# Mutating an antibody against a cyanobacterial sensory transduction regulator

The surface this antibody covers is a patchwork of helices, strands and loops, with hydrophobic side chains bordered by charged ones. It belongs to a bacterial sensory transduction regulator from Cyanophyceae. Every structure and binding effect described here is computed, with nothing measured.

Target sequence: MATVQNFDRSVIESYLTNRGLRFQRDDDGDFVVQFPYQEELGCEVILVFCAEGPQEDVYSVRLISNKRIPKEEWERVMSLCNDWNKEKRFPKAFLDIRITAEETLAIIVLEQHLHLKPGVHQDLFDDWTDIMVSGGFQFWMWVHKQHGL

Starting antibody Fv: VH: EVQLQESGPSLVKPSQTLSLTCSVTGDSITRGVWSWIRKFPGNKLEYMGYIYYDGDTFYHPSLKSRISITRDTSKNQYYLQLNSVTTEDTATYYCASDSTLVWGAGTTVTVSS VL: DIVLTQSPATLSVTPGDSVSLSCRASQSAVIFLHWYQQKSHESPRLLIKYISSLDSGIPSRFSGSGSGTDFTLSINSVETEDFGMYFCQQGYHQLSTFGGGTKLEIK

Computed backbone of the complex, before any changes:
Amino acid sequence: MATVQNFDRSVIESYLTNRGLRFQRDDDGDFVVQFPYQEELGCEVILVFCAEGPQEDVYSVRLISNKRIPKEEWERVMSLCNDWNKEKRFPKAFLDIRITAEETLAIIVLEQHLHLKPGVHQDLFDDWTDIMVSGGFQFWMWVHKQHGL
Amino acid sequence: EVQLQESGPSLVKPSQTLSLTCSVTGDSITRGVWSWIRKFPGNKLEYMGYIYYDGDTFYHPSLKSRISITRDTSKNQYYLQLNSVTTEDTATYYCASDSTLVWGAGTTVTVSS
Amino acid sequence: DIVLTQSPATLSVTPGDSVSLSCRASQSAVIFLHWYQQKSHESPRLLIKYISSLDSGIPSRFSGSGSGTDFTLSINSVETEDFGMYFCQQGYHQLSTFGGGTKLEIK
Repeated sequence: MATVQNFDRSVIESYLTNRGLRFQRDDDGDFVVQFPYQEELGCEVILVFCAEGPQEDVYSVRLISNKRIPKEEWERVMSLCNDWNKEKRFPKAFLDIRITAEETLAIIVLEQHLHLKPGVHQDLFDDWTDIMVSGGFQFWMWVHKQHGL
Repeated sequence: EVQLQESGPSLVKPSQTLSLTCSVTGDSITRGVWSWIRKFPGNKLEYMGYIYYDGDTFYHPSLKSRISITRDTSKNQYYLQLNSVTTEDTATYYCASDSTLVWGAGTTVTVSS
Repeated sequence: DIVLTQSPATLSVTPGDSVSLSCRASQSAVIFLHWYQQKSHESPRLLIKYISSLDSGIPSRFSGSGSGTDFTLSINSVETEDFGMYFCQQGYHQLSTFGGGTKLEIK
């Protein structure tokens, strides 16, 4: 029987532990799960699970990869992300272009946020998280296998 | 193209240690996840455990007290040791790449007096 | 751990029939659900990876579908070479698990 509980990082850890996923905590207290190179995806994948916001009541799931997008591909990748967002309810996909004095970095980000100030059932949290993670992997399978990315 | 090949004895006596080697070509075991799987008579499959690219391991809880998975990165090989075997450990043993889902051909091990 | 339940345990068909095999997971496998064929005295052969992706060299009469906890392997127009055992495997949970299998046999 699921009960509503306050959202905090213990809810995230319960999900990860129940799935037996190997994770690390970064300096911000975020949960990081690394998936080594998968041939079907054409890349390595990093999942990041966060509690964000001033009161740490916004749950965020982020899926990123080690694949850097070269400038000649930016327009094509942005178009693919737009097609994905039009066809799929979640997670959202975008090309994150960061320009520093030393370099330009462009990576694809899949992410979704859930505002959990009222609390959450663990079963709901787990199901929502599974769906977001599955969607992020499906994005990479799709672009790799069908669009050669 | 990754290829995996198991090697080791086909007959082991009860109470002894089963030792198997997986030789990997076409990929480095310093990347990905490398596992051992066995198939019992009667066609049941059991995932025994794995070794990560960084040397970290995970073992099936029922085997944890007697299993060891190790590697030699210079030979691109990883190994299975199963201590204190019984006739219930008779099976075909496979090594596999979890990243590419490629399996070895398998080696049949009989545990018998 | 994640239990995979395959049904039916045995499926008797005539060559040319189309069939579907079910795999139900006790928890989500996300995308990490794979299908294998195993014939007598042979090693398992990967058919479908990541729910629906055919492995190289697998005939197009095989297809996979499903999501979350419910997965299906379909064979369109069974051929005599298709008889044997079929297993599903999940790889999302740290302890990977296999289903008990479905035997596809000639009627």

Antibody residues are labelled HC (heavy chain) or LC (light chain) and numbered sequentially along each chain. Unlabelled residues belong to the target.

At the start, LC V30, LC I31, LC F32 and LC Y92 cover a hydrophobic patch that includes L21, F35, V133 and F137. HC D54 and HC D56 form salt bridges with R22, while LC K49 pairs with E40. Each design is built on the best so far, called the parent sequence, and compared with it.

## LC Y92W

With LC Y92W in CDR-L3, predicted binding is far weaker. The tyrosine hydrogen-bonds to Y15 and rests against L21, F35 and V133, whereas the tryptophan design cannot be placed reliably on the target. The contacts therefore offer no explanation, and the starting sequence stays.

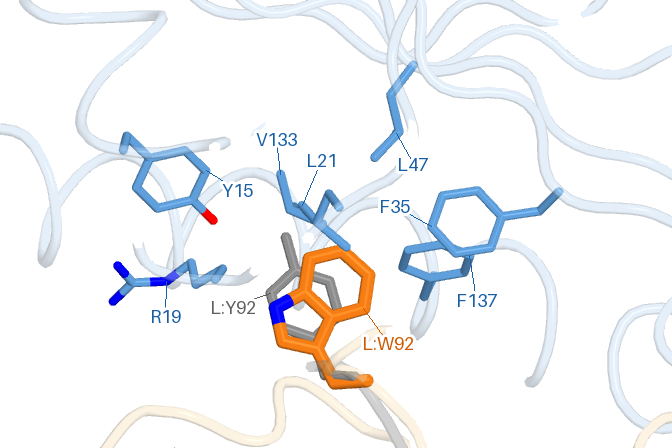
LC Y92W, with the old side chain in gray, the new one in orange, and target residues including Y15, L21, F35 and V133 in blue. Throughout, dashed lines are the polar contacts of just the one model drawn; the text counts only contacts that most of the models share.

## HC D56Y/LC Y50F

HC D56Y/LC Y50F is predicted to strengthen binding. In CDR-H2, HC Y56 trades a salt bridge with R22 for packing against that arginine, a common partner for aromatic rings. In CDR-L2, LC F50 loses the hydrogen bond to Q38 but lies against Q38, E40 and M141. Either mutation could be responsible, and both enter the parent sequence.

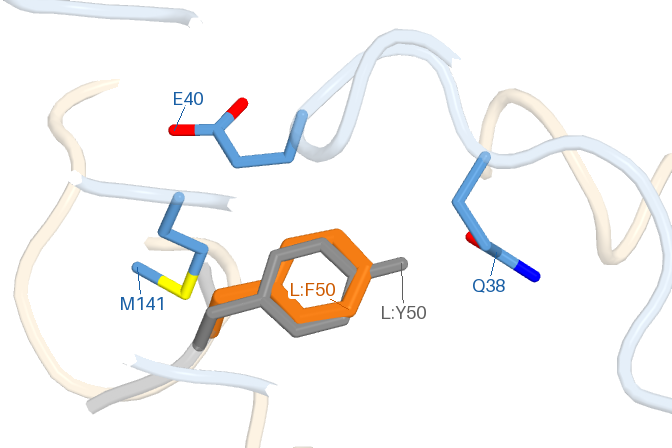
LC Y50F beside target residues Q38, E40 and M141.

## HC S99V

HC S99V, in CDR-H3, is expected to help. Serine only grazes Y37, Q38 and E39, while valine settles against P36, plausibly a better match of nonpolar surfaces.

Other contacts shift too. HC V33 and HC Y53 leave P36, and HC Y53 loses a hydrogen bond to Q34. Meanwhile, LC K49 gains a hydrogen bond to Q38, and the backbone of LC Q94 bonds to that of R19. The valine is carried forward.

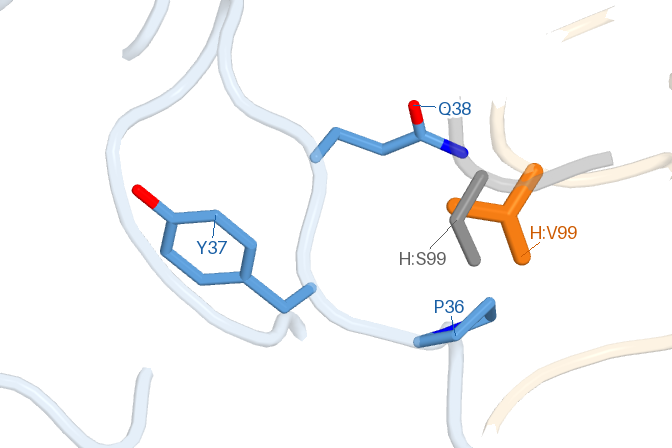
HC S99V with target residues P36, Y37 and Q38.

## LC Y92W

On this parent sequence, LC Y92W leaves predicted binding about the same. Tryptophan lacks the hydrogen bond to Y15 but still covers R19, L21, F35 and V133, and LC V30 now reaches D130. The contrast with the first design suggests that the mutation's effect depends on the surrounding sequence. Tyrosine stays.

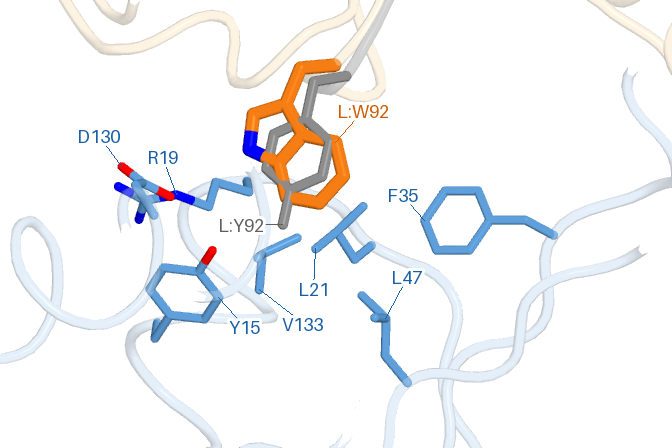
LC Y92W among target residues Y15, R19, L21, F35 and V133.

## LC K49G/LC Y92F

The LC K49G/LC Y92F design is predicted to bind much worse. Glycine at this framework position removes the salt bridge to E40 and the hydrogen bond to Q38, although LC S53 picks up a hydrogen bond to E40. Phenylalanine keeps the tyrosine's packing but cannot hydrogen-bond to Y15. This design cannot separate those losses, and neither mutation is kept.

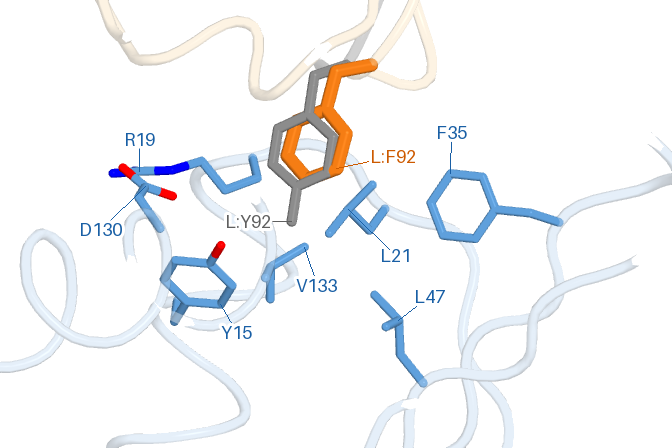
LC Y92F near target residues Y15, L21, F35 and V133.

## LC Y92S

LC Y92S is expected to hurt badly. No dependable binding arrangement emerges for this design. Serine keeps a hydroxyl, but is probably too short to reach Y15 or replace the ring against L21, F35 and V133. The parent sequence stands.

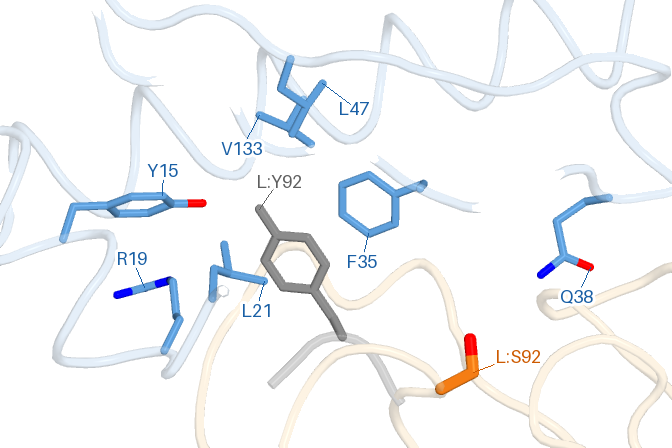
LC Y92S laid onto the parent sequence's pose, with target residues Y15, L21, F35 and V133.

## LC Y92F

LC Y92F alone is predicted to weaken binding sharply. The ring still meets L21, F35 and V133, but loses R19 and the hydrogen bond to Y15. The hydrogen bonds from LC K49 to Q38 and from LC Q94 to R19 also disappear.

Tryptophan manages without the Y15 bond on this same parent sequence, perhaps because its larger ring compensates. Phenylalanine is dropped, and since it could explain the LC K49G/LC Y92F result by itself, the glycine's cost remains unknown.

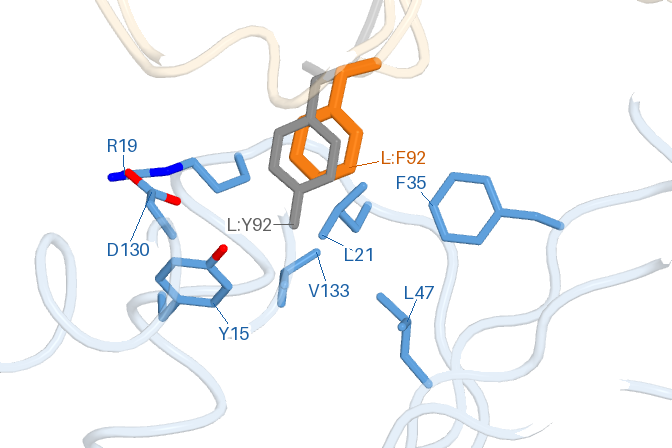
LC Y92F with target residues Y15, R19, L21, F35 and V133.

## LC Y92Q

Predicted binding is far weaker with LC Y92Q, and the modelled complex is too uncertain to interpret. Glutamine can form hydrogen bonds, but presumably lacks the broad surface that tyrosine lays over the hydrophobic patch. It is set aside.

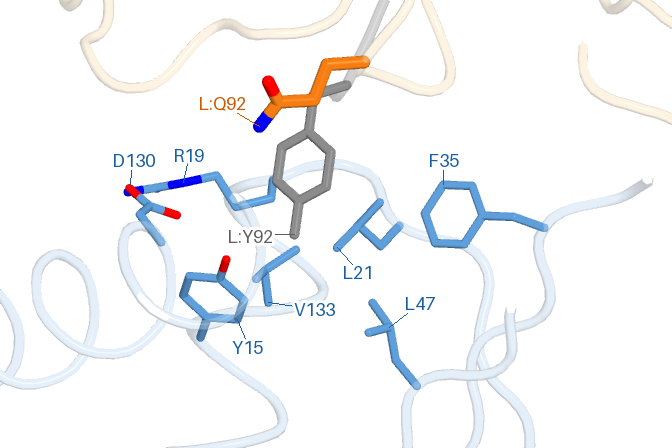
LC Y92Q beside target residues Y15, L21, F35 and V133.

## HC D54N/LC S53T

Together, HC D54N/LC S53T are expected to hurt substantially. Asparagine removes the CDR-H2 charge that pairs with R22, while threonine adds a methyl group where the CDR-L2 serine only brushes E40 and K145. The lost charge seems the likelier cause, but there is no trustworthy complex to check, and the mutations come as a pair. Both are discarded.

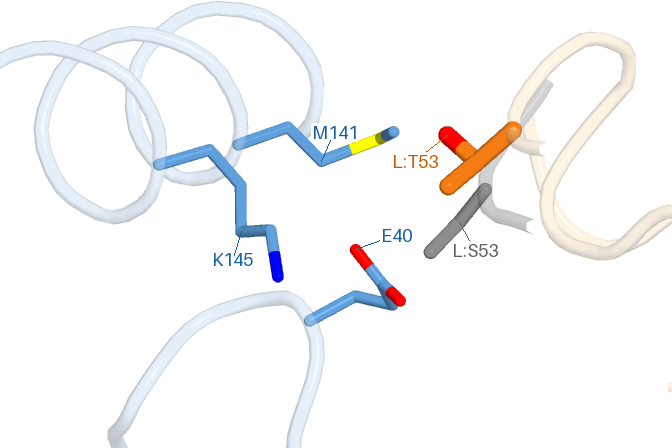
LC S53T with target residues E40, M141 and K145.

## LC Y92W/LC L95P

The LC Y92W/LC L95P design is predicted to bind better. As before, tryptophan gives up the Y15 bond while covering R19, L21, F35 and V133, and LC V30 gains contact with D130. Neither leucine nor proline at LC 95 touches the target consistently.

Because LC Y92W alone is neutral on the same parent sequence, proline appears to make the difference, at least alongside tryptophan. Its restricted backbone may hold CDR-L3 in a suitable shape. Both mutations join the parent sequence.

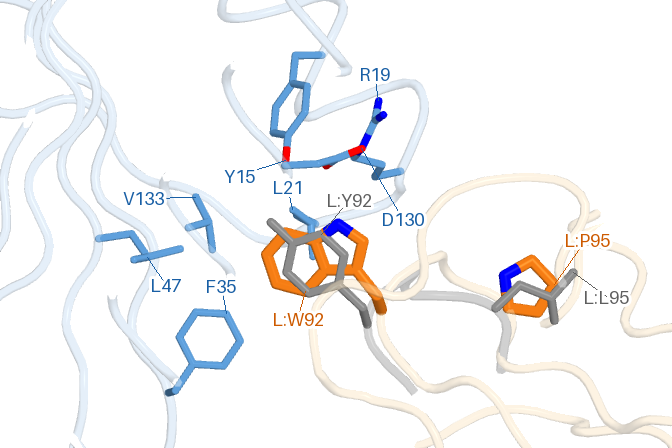
LC Y92W/LC L95P with target residues R19, L21, F35, D130 and V133.

## LC Q27Y

LC Q27Y makes little difference to predicted binding. This CDR-L1 glutamine only skims R19, and tyrosine finds no lasting contact, as might be expected at the rim of an interface. Glutamine is retained.

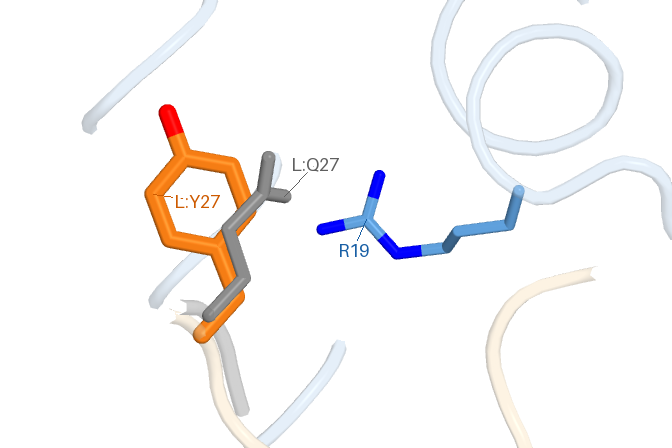
LC Q27Y and target residue R19.

## HC Y56F

Predicted binding is essentially unchanged by HC Y56F. Both rings lie against R22, which suggests that the hydroxyl contributes little here. The parent sequence keeps its tyrosine.

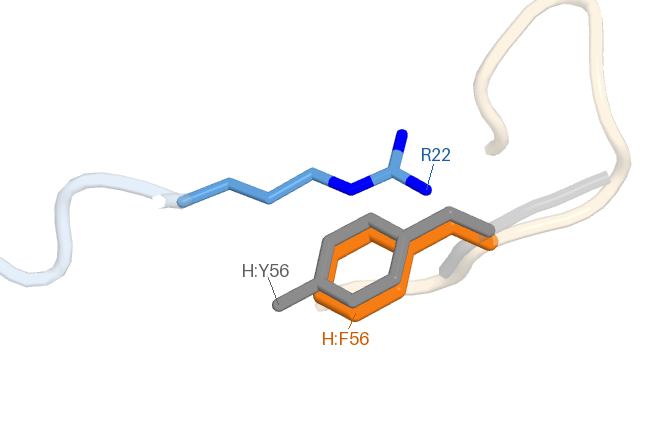
HC Y56F beside target residue R22.

## LC Q94W

LC Q94W, in CDR-L3, is predicted to weaken binding greatly. Yet tryptophan preserves both the backbone hydrogen bond with R19 and the contact with G20, so the contacts do not explain the result. The mutation is left behind.

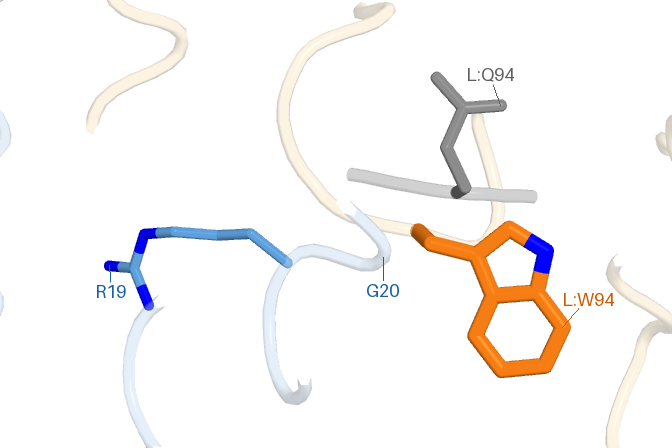
LC Q94W with target residues R19 and G20.

## HC Y56R/LC W92F

With HC Y56R/LC W92F, the antibody is predicted to bind far worse, and its position on the target is unresolved. Arginine may be repelled by R22, where tyrosine offers a neutral ring. Phenylalanine has less surface than tryptophan for R19, L21, F35 and V133. Either or both could be at fault, and neither is adopted.

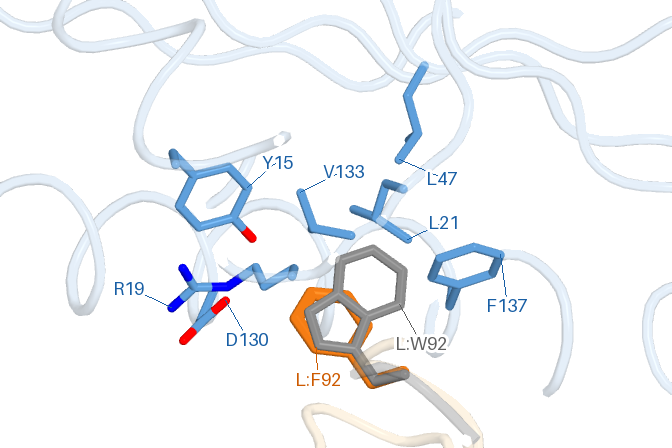
LC W92F laid onto the parent sequence's pose, with target residues Y15, R19, L21 and V133.

## HC D54N/LC K49R

HC D54N/LC K49R makes predicted binding much weaker. HC N54 loses the R22 salt bridge and finds no stable replacement. LC R49 keeps the E40 salt bridge but loses the hydrogen bond to Q38. New contacts from LC S53 to E40 and from LC W92 to D130 apparently do not compensate.

Both designs containing HC D54N fare poorly, which points to its missing charge without isolating it. The parent sequence is unchanged.

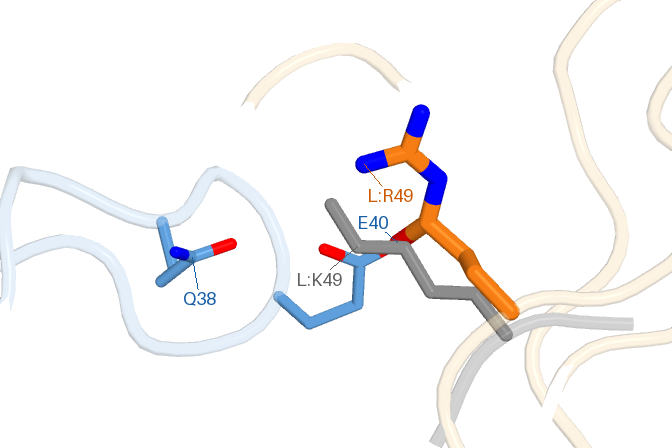
LC K49R with target residues Q38 and E40.

## LC V30N

LC V30N, in CDR-L1, is expected to hurt considerably. Valine sits against a helix face formed by D130, V133, S134 and F137. Asparagine keeps S134 and hydrogen-bonds to the D130 backbone, but abandons V133 and F137. LC S28 also loses D130, while HC Y53 regains its bond to Q34. The polar contacts seem a poor exchange for hydrophobic coverage, and valine stays.

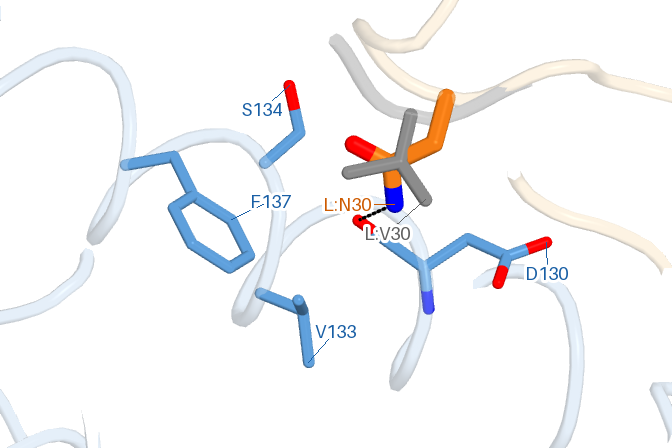
LC V30N against target residues D130, V133, S134 and F137.

## HC D56Y/HC S99V/LC Y50F/LC Y92W/LC L95P

The best design overall carries these five mutations and is predicted to bind far better than the starting antibody, with a confidently modelled interface.

Final sequence: VH: EVQLQESGPSLVKPSQTLSLTCSVTGDSITRGVWSWIRKFPGNKLEYMGYIYYDGYTFYHPSLKSRISITRDTSKNQYYLQLNSVTTEDTATYYCASDVTLVWGAGTTVTVSS VL: DIVLTQSPATLSVTPGDSVSLSCRASQSAVIFLHWYQQKSHESPRLLIKFISSLDSGIPSRFSGSGSGTDFTLSINSVETEDFGMYFCQQGWHQPSTFGGGTKLEIK

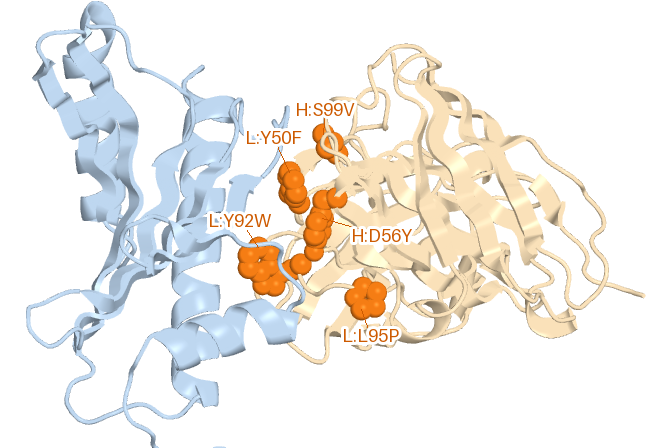
The whole final complex, with the target in pale blue, the antibody in pale orange and the side chains that differ from the start as orange spheres.

## What this target wants from a binder

The predictions favor nonpolar coverage of the patch around L21, F35, V133 and F137, supplied by LC V30, LC I31, LC F32 and a large aromatic residue at LC 92. Tyrosine serves there, while tryptophan depends on context and does best alongside LC P95.

Around R22, they favor an acid at HC 54 and aromatic rings at HC 52 and HC 56, the latter either tyrosine or phenylalanine. Valine at HC 99 suits P36. The best design also sets LC F50 against Q38, E40 and M141 and pairs LC K49 with E40, though neither position is tested alone.

The predictions argue against serine, glutamine or phenylalanine at LC 92, asparagine at LC 30 and tryptophan at LC 94. More tentatively, since the evidence comes from paired mutations, they also disfavor neutralizing HC D54 or placing a positive charge beside R22.